# Designing a minibinder for an HTH merR-type domain-containing protein

The target is an HTH merR-type domain-containing protein from Bacilli.

Target sequence: MLYSIGQVAEKLNISTYTLRYYDKEGLLPFVDRDESGRRVFKDADFNYLETISCMKEAGLPVKHIAKFIELCLAGDKTLEERYDFLAEQEADLEDQMAALQHTLDFLRWKKWYYKHALAAGTEDANYIPGTTETRPELKEEFNGLIDHGFDSKEIGLIDK

Starting binder: GYRERVAELLAKFFDALDDFIANAENGDVEAFRELIESLDELEEFVFDDDDSDDDFSRAARQLFLELDDNVLDLLAQYPAFRDDFGDAAFQR

Structure prediction before any mutation:
Amino acid sequence: MLYSIGQVAEKLNISTYTLRYYDKEGLLPFVDRDESGRRVFKDADFNYLETISCMKEAGLPVKHIAKFIELCLAGDKTLEERYDFLAEQEADLEDQMAALQHTLDFLRWKKWYYKHALAAGTEDANYIPGTTETRPELKEEFNGLIDHGFDSKEIGLIDK
Amino acid sequence: GYRERVAELLAKFFDALDDFIANAENGDVEAFRELIESLDELEEFVFDDDDSDDDFSRAARQLFLELDDNVLDLLAQYPAFRDDFGDAAFQR
């Protein structure tokens, strides 16, 4: 089945501008032009269009996506290069997830910390007396609950 | 008729283009949307299956292809519209 740019845009729930932008950036080398010069999309093109959309949502730079599409169209001789590209993107994404997880862990610890300060009516209750250093048993309690299977998100919640 | 409708759609497109140029440095999303929509409307009409195969119809389609090719080069001249901006501009 053949589709116009407007039909593809509607089917993918994106703008025709986005498809024109993809074409200008070299992401759509697989799209044909009919005898009059109009863009003609085919059923097989949707596999590439979905790949492009997924990579865009994953935050890959447009130039990297264009390179990957070129490799796909070059056939089996680029299979190893395509695998290596994806392995690199996987590693980068894993690094980003680890950094986000680290930040989330910090925030959950701070919610637990301020839950106790709220309960006491003062942040001073969380300090070693005479200092502004956090009592080590406060962190030990937090970690101990997590070690016994409690959800770090849940133990820091306050009742509303 | 056909010729009159083509002239009308071209006028609409060039009016939208003038409005876009006048407002582009401010990142005017509405002017941008109207420009893209007028281009889409022109495409749908000049490539209608009922289109005549005369010299005028072929010239109208050729003109569309030139406008389509040039509009993104124009948009790239304005920082607000240079990157993969488009889907955000059409969300409400």

All structures and binding effects described here are computed, not measured.

## Candidate 1

Q: Binder L17, in helix 1, has no lasting hold on the target, while D68, in helix 3, forms salt bridges with target R20 and R39. Is L17->A with D68->E a gain-of-affinity combination?

A: Yes, predicted affinity improves, and this becomes the working design. A17 makes no contact. E68 keeps both bridges and also lies against R20, suggesting that the longer acid fits better, though neither change is tested alone. Binder D69 gains a bridge to target K24, while binder E43 loses its bridge to target R38.

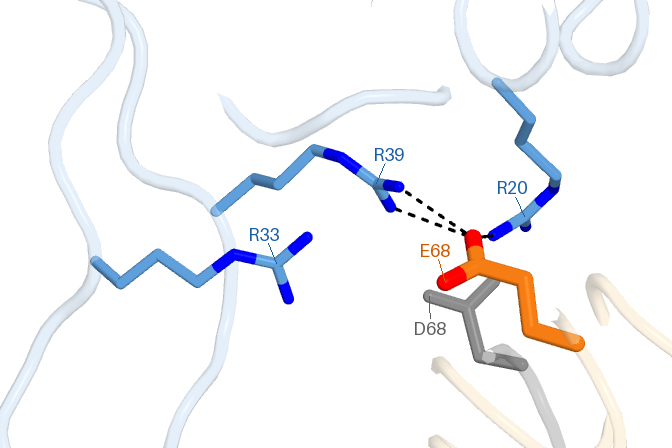
D68->E near target R20, R33 and R39, with the old side chain gray, the new one orange and target residues blue. The close-ups each come from a single predicted structure, whose polar contacts are dashed; the discussion ignores those that don't recur across predictions.

## Candidate 2

Q: Binder F47, in helix 2, covers target S36, G37 and R38, and F64, in helix 3, grazes target R20. Does binding get worse or better with F47->W and F64->Q?

A: Much worse, the prediction says. The variant cannot be placed reliably, so its contacts are unknown. Tryptophan may be too bulky, or glutamine may weaken the binder's helix packing. The working design stays.

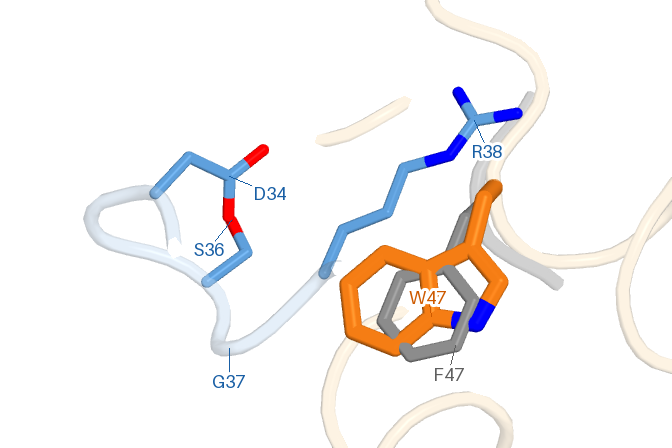
F47->W beside target D34, S36, G37 and R38.

## Candidate 3

Q: Binder D83, in the loop after helix 3, only brushes target Y17 and K56. How does D83->E fare against the working design?

A: It fares about equally in the model and is not adopted. E83 makes a backbone hydrogen bond to Y17, but the extra side-chain length brings no evident benefit here.

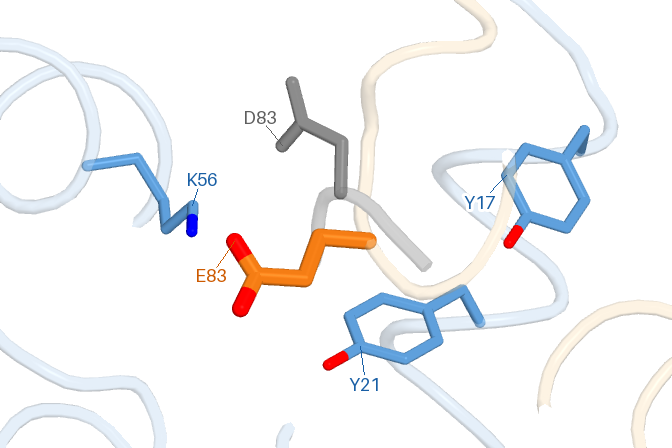
D83->E near target Y17, Y21 and K56.

## Candidate 4

Q: In the same binder loop, F81 makes a backbone hydrogen bond to target Y17, and D84 skims target K56. Is F81->M with D84->Y harmful or helpful to the complex?

A: Neither; it is predicted to be roughly neutral and is set aside. Neither new residue holds on to the target, so the old contacts probably contribute little.

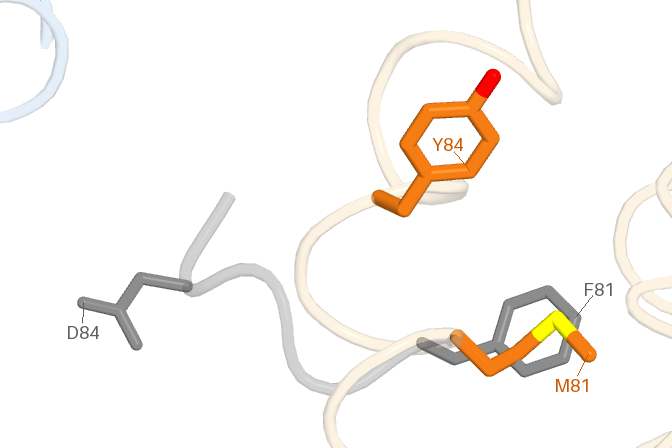
D84->Y and F81->M, with the old binder overlaid on the new pose and no target residue near enough to draw.

## Candidate 5

Q: In binder helix 3, R61 rests on target S36, and E68 pairs with target R20 and R39. Loop residue D87 touches target I14 and hydrogen-bonds to T18. With R61->P, E68->F and D87->E, is binding stronger or weaker?

A: Far weaker, as computed, and the changes are dropped. No trustworthy complex emerges. Phenylalanine cannot balance the arginines' charge and proline tends to break helices, so either could be responsible, and E87 cannot be judged separately.

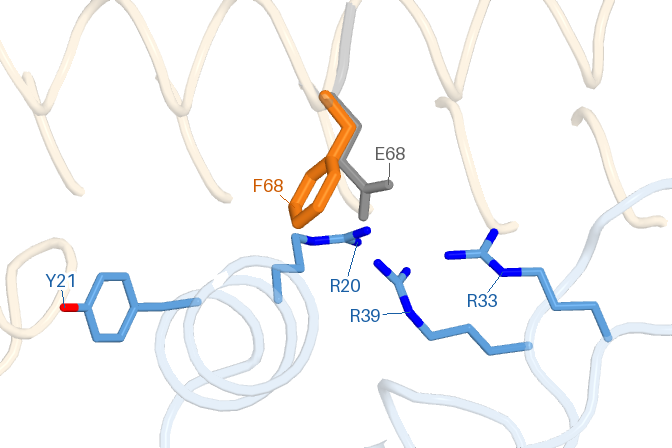
E68->F near target R20, Y21, R33 and R39, with the variant overlaid on the earlier design's pose.

## Candidate 6

Q: In binder helix 2, E44 lightly touches target R38, and F47 covers target S36 through R38. Binder F64 grazes target R20. Do E44->S, F47->V and F64->S give a gain of affinity?

A: No, they sharply reduce predicted affinity and are discarded. The binder's placement becomes uncertain. Removing two aromatic rings and an acid plausibly weakens both the interface and the binder's own packing.

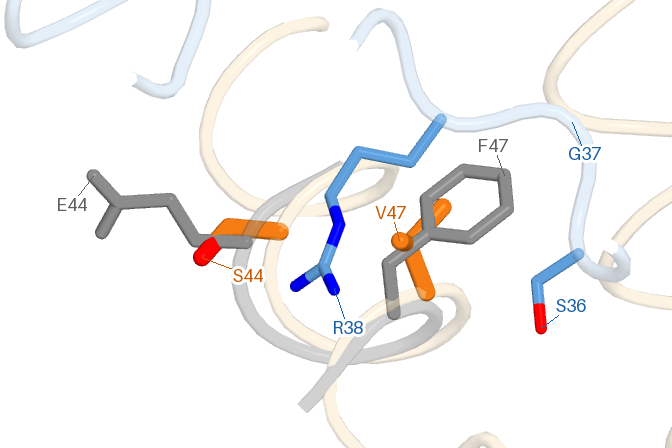
F47->V and E44->S beside target S36, G37 and R38.

## Candidate 7

Q: Binder D40, in helix 2, hydrogen-bonds to target T16 and forms a salt bridge with R20. Binder F47 lies over target S36 through R38. Does binding get worse or better with D40->Q and F47->W?

A: Worse, by prediction, so neither is kept. Q40 still touches T16 but loses that hydrogen bond, and offers R20 only an uncharged one. W47 hydrogen-bonds to S36 but leaves G37. Lost charge pairing, a poorer ring fit or both could explain the decline.

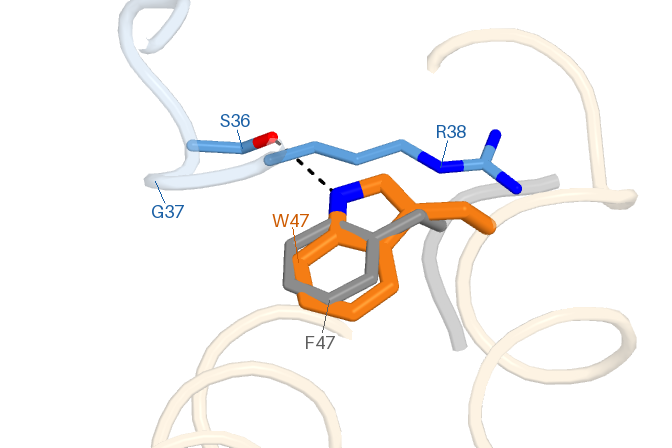
F47->W next to target S36, G37 and R38.

## Candidate 8

Q: Binder L75, in helix 3, leans on target Y17. How does L75->V compare with the working design?

A: It fares better in the model and becomes the working design. V75 still meets Y17, and binder L72 gains contact with target Y21, although binder F81 loses its backbone bond to Y17. The smaller side chain may let the helix settle closer to the tyrosines.

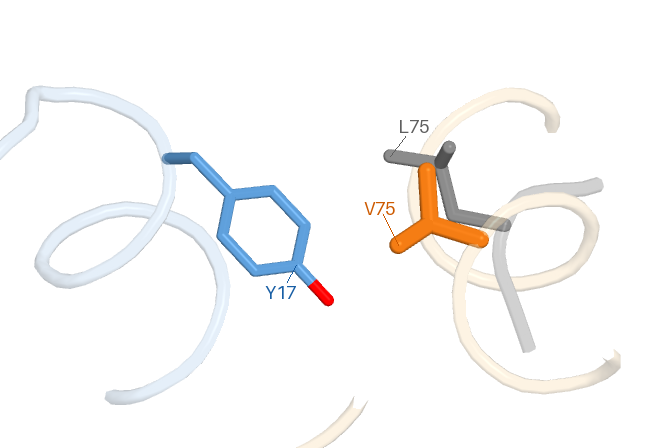
L75->V beside target Y17.

## Candidate 9

Q: Binder E25, in helix 1, and V29, in helix 2, make no regular contact with the target. Is E25->P with V29->A harmful or helpful?

A: Neither; the computed effect is roughly neutral, and the pair is not retained. Both positions stay off the interface. Proline may be tolerated here because it sits near the turn between helices.

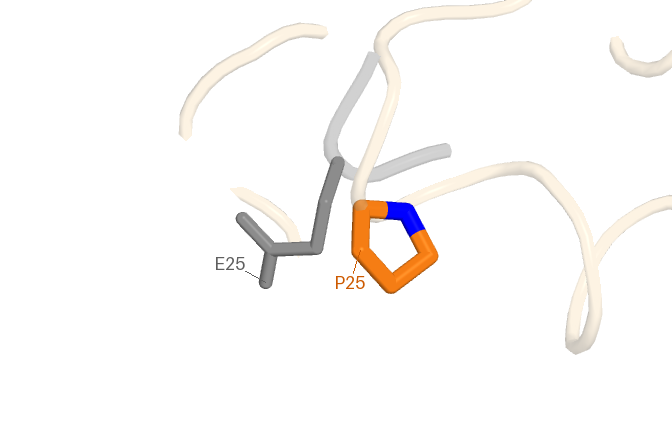
E25->P, with no target residue close enough to draw.

## Candidate 10

Q: Binder E44 lightly touches target R38. In the binder's loop, D83 brushes target Y21 and K56, while F85 has no lasting contact. With E44->D, D83->E and F85->K, is binding stronger or weaker?

A: Stronger, as modelled, and all three enter the working design. D44 forms a salt bridge with R38. E83 nestles against target Y17, T18 and Y21, hydrogen-bonds to T18 and bridges to K56. K85 makes no contact. Since D83->E alone is neutral in candidate 3, any benefit from it probably depends on the accompanying changes or on V75.

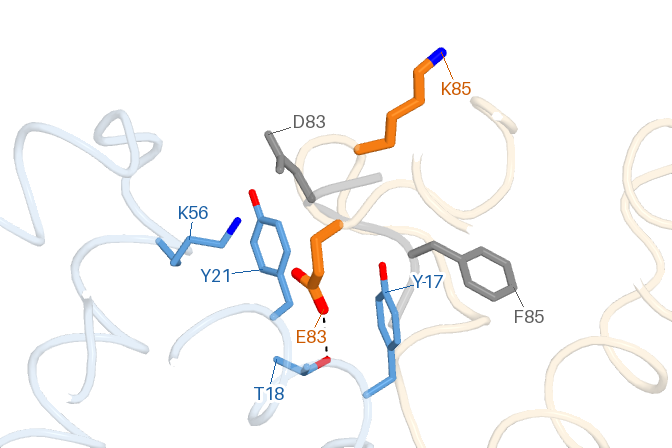
D83->E and F85->K, with target Y17, T18, Y21 and K56.

## Candidate 11

Q: Binder E43, in helix 2, forms a salt bridge with target R20. Is E43->A a gain-of-affinity substitution?

A: No, predicted affinity falls steeply, and E43 stays. Alanine hardly reaches R20. Binder L39 also loses contact with R20, and binder D44 loses its bridge to target R38. This lone change suggests that an acid at 43 helps anchor helix 2.

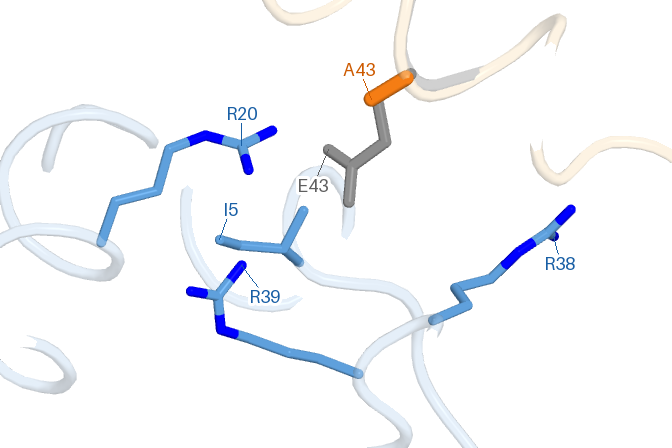
E43->A near target I5, R20, R38 and R39.

## Candidate 12

Q: Near the binder's C-terminus, A89 has no regular target contact, and Q91 skims target N13. Does binding get worse or better with A89->I and Q91->R?

A: Most likely neither, according to the model, so the working design stands. I89 makes no contact, and R91 forms a salt bridge with target E57. An exposed bridge on a tail may be worth little because water competes for both charges.

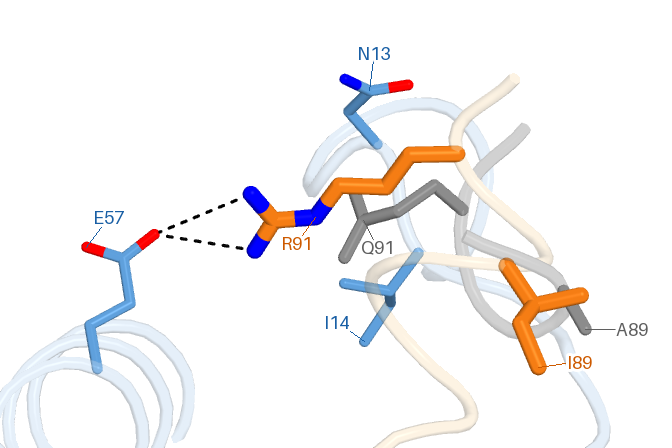
Q91->R and A89->I, with target N13, I14 and E57.

## Candidate 13

Q: In binder helix 2, L39 touches target R20, and F47 covers target S36 through R38. In helix 3, L72 sits among target Y17, R20, Y21 and K24. How does the variant with L39->V, F47->R and L72->I fare?

A: It is predicted to fare worse and is dropped. V39 and I72 keep the same partners. R47 makes a backbone hydrogen bond with S36 but leaves G37 and puts a positive charge beside R38. That charge may be unfavorable, though the two branched replacements could also fit less snugly.

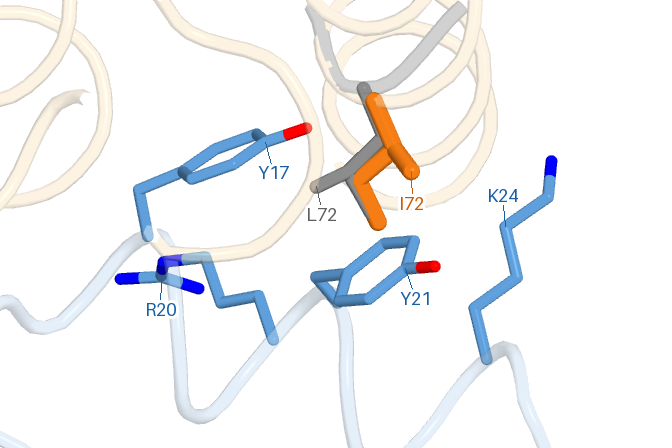
L72->I among target Y17, R20, Y21 and K24.

## Candidate 14

Q: Binder F47 lies over target S36 through R38, binder V75 meets target Y17, and binder Q91 skims target N13. Are F47->W, V75->Y and Q91->Y together harmful or helpful?

A: Very harmful, as computed, and none is kept. W47 again hydrogen-bonds to S36 and leaves G37. Y75 still touches Y17, and Y91 rests on target I14. These contacts do not explain so large a drop, but bulk at 75 is a suspect, since valine there outperforms leucine.

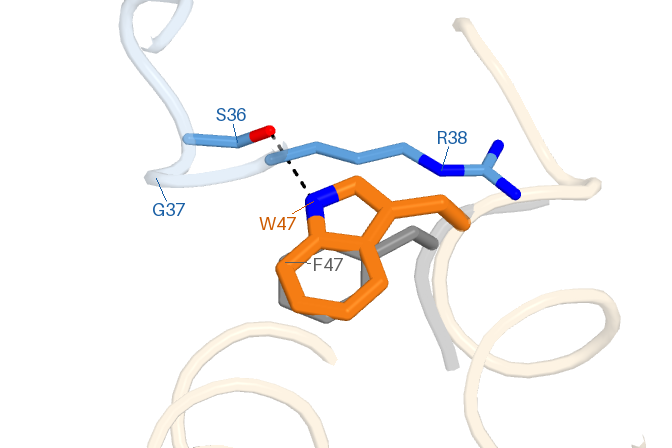
F47->W alongside target S36, G37 and R38.

## Candidate 15

Q: Binder F32, in helix 2, rests on target Y17, and L65, in helix 3, grazes target R33 and G37. Binder E83 bonds to target T18 and K56 beside the tyrosines. With F32->M, L65->R and E83->W, is binding stronger or weaker?

A: Weaker, in the prediction, so the working design holds. M32 keeps Y17. R65 hydrogen-bonds to the G37 backbone but sits near the like-charged R33. W83 spreads over target Y17, Y21, Y22, K56 and V62, yet loses the T18 bond and the salt bridge. The broader contact may not offset the poorer charge match.

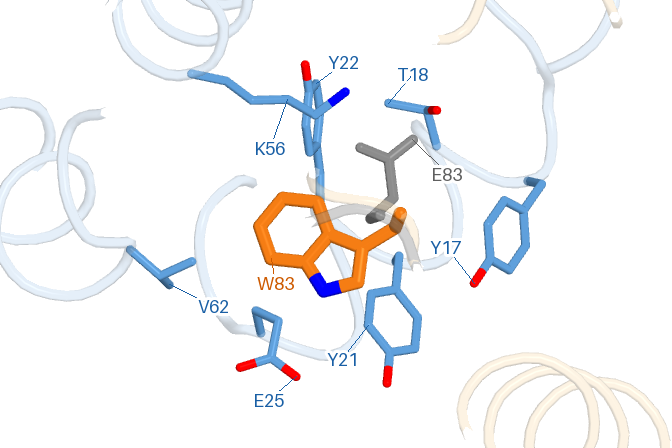
E83->W near target Y17, T18, Y21, Y22, E25, K56 and V62.

## Candidate 16

Q: Binder F32 rests on target Y17, and binder E43 pairs with target R20. Is F32->W with E43->D a gain-of-affinity combination?

A: No, predicted affinity is about unchanged, and the pair is not adopted. W32 still meets Y17, and D43 keeps the R20 bridge, suggesting that charge matters more than length at 43. Binder D44 loses its bridge to target R38 without obvious cost.

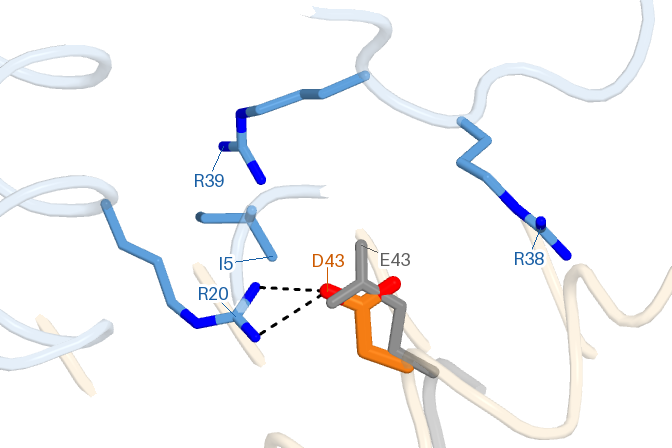
E43->D near target I5, R20, R38 and R39.

## Candidate 17

Q: Binder E68 forms salt bridges with target R20 and R39, and binder E83 bonds to target T18 and K56. Does binding get worse or better with E68->S and E83->R?

A: Much worse, by computation, and both are rejected. S68 scarcely reaches R20, R83 only brushes target Y21, and the D44 bridge to target R38 disappears. Removing two acids from a positively charged interface is the likely cause, though their shares cannot be separated.

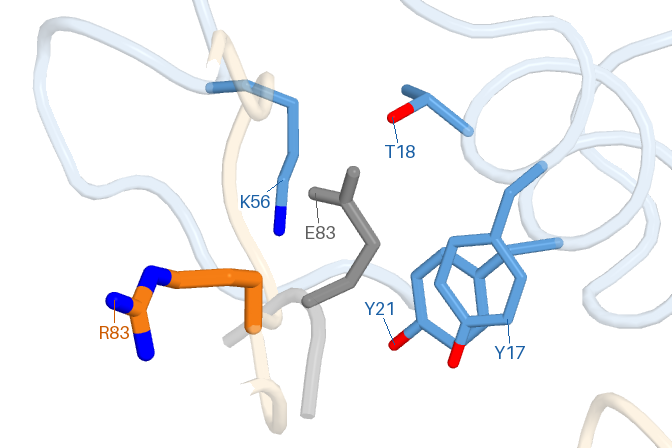
E83->R near target Y17, T18, Y21 and K56.

## Candidate 18

Q: In binder helix 3, F64 grazes target R20, and L72 sits among target Y17, R20, Y21 and K24. How does F64->L with L72->I compare with the working design?

A: It fares worse in the model and is not kept. L64 leaves the target, I72 loses Y17, and binder D44 loses its bridge to target R38. Isoleucine's branching near the backbone may suit this site less well, or F64 may support the binder's fold.

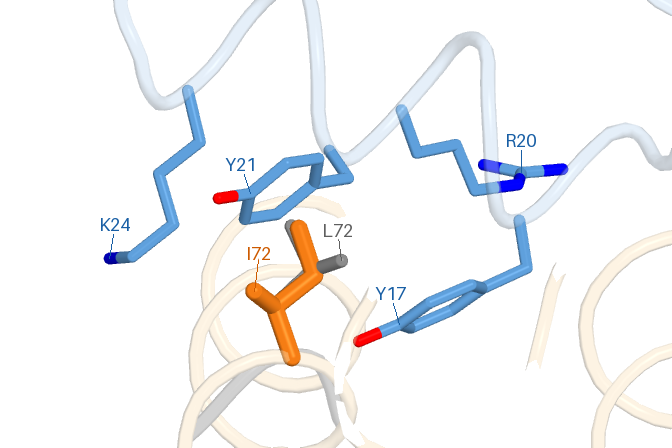
L72->I beside target Y17, R20, Y21 and K24.

## The resulting design

The best design is candidate 10, which carries L17->A, E44->D, D68->E, L75->V, D83->E and F85->K. Its predicted binding is far better than the starting binder's, and its interface is modelled with confidence.

Final binder: GYRERVAELLAKFFDAADDFIANAENGDVEAFRELIESLDELEDFVFDDDDSDDDFSRAARQLFLELEDNVLDLVAQYPAFREDKGDAAFQR

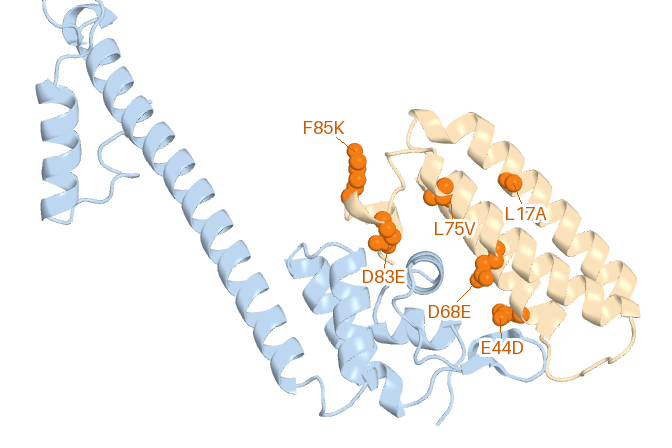
The whole final complex, with the target pale blue, the binder pale orange and side chains that differ from the start as orange spheres.

## What this target wants

The predictions favor acids facing the target's basic residues. Binder D40, E43 and E68 surround target R20, with E68 also reaching R39. The clearest evidence is at 43, where aspartate appears acceptable but alanine is very costly. Binder D69 and D73 pair with target K24, E83 with K56, and D44 with R38, although that last bridge seems dispensable.

They also favor well-fitted nonpolar side chains around target Y17 and Y21, supplied by binder F32, I36, L72 and V75. Valine is preferred to leucine at 75, while 32 appears to tolerate tryptophan. Phenylalanine at binder 47 covers target S36 through R38. Every variant replacing F47, F64 or L72 does worse, though none changes one of them alone.

The predictions argue against removing interface acids, placing arginine beside the target's positive charges, adding bulk at 47 or 75, and putting proline within helix 3. A new contact at the binder's tail offers little expected gain.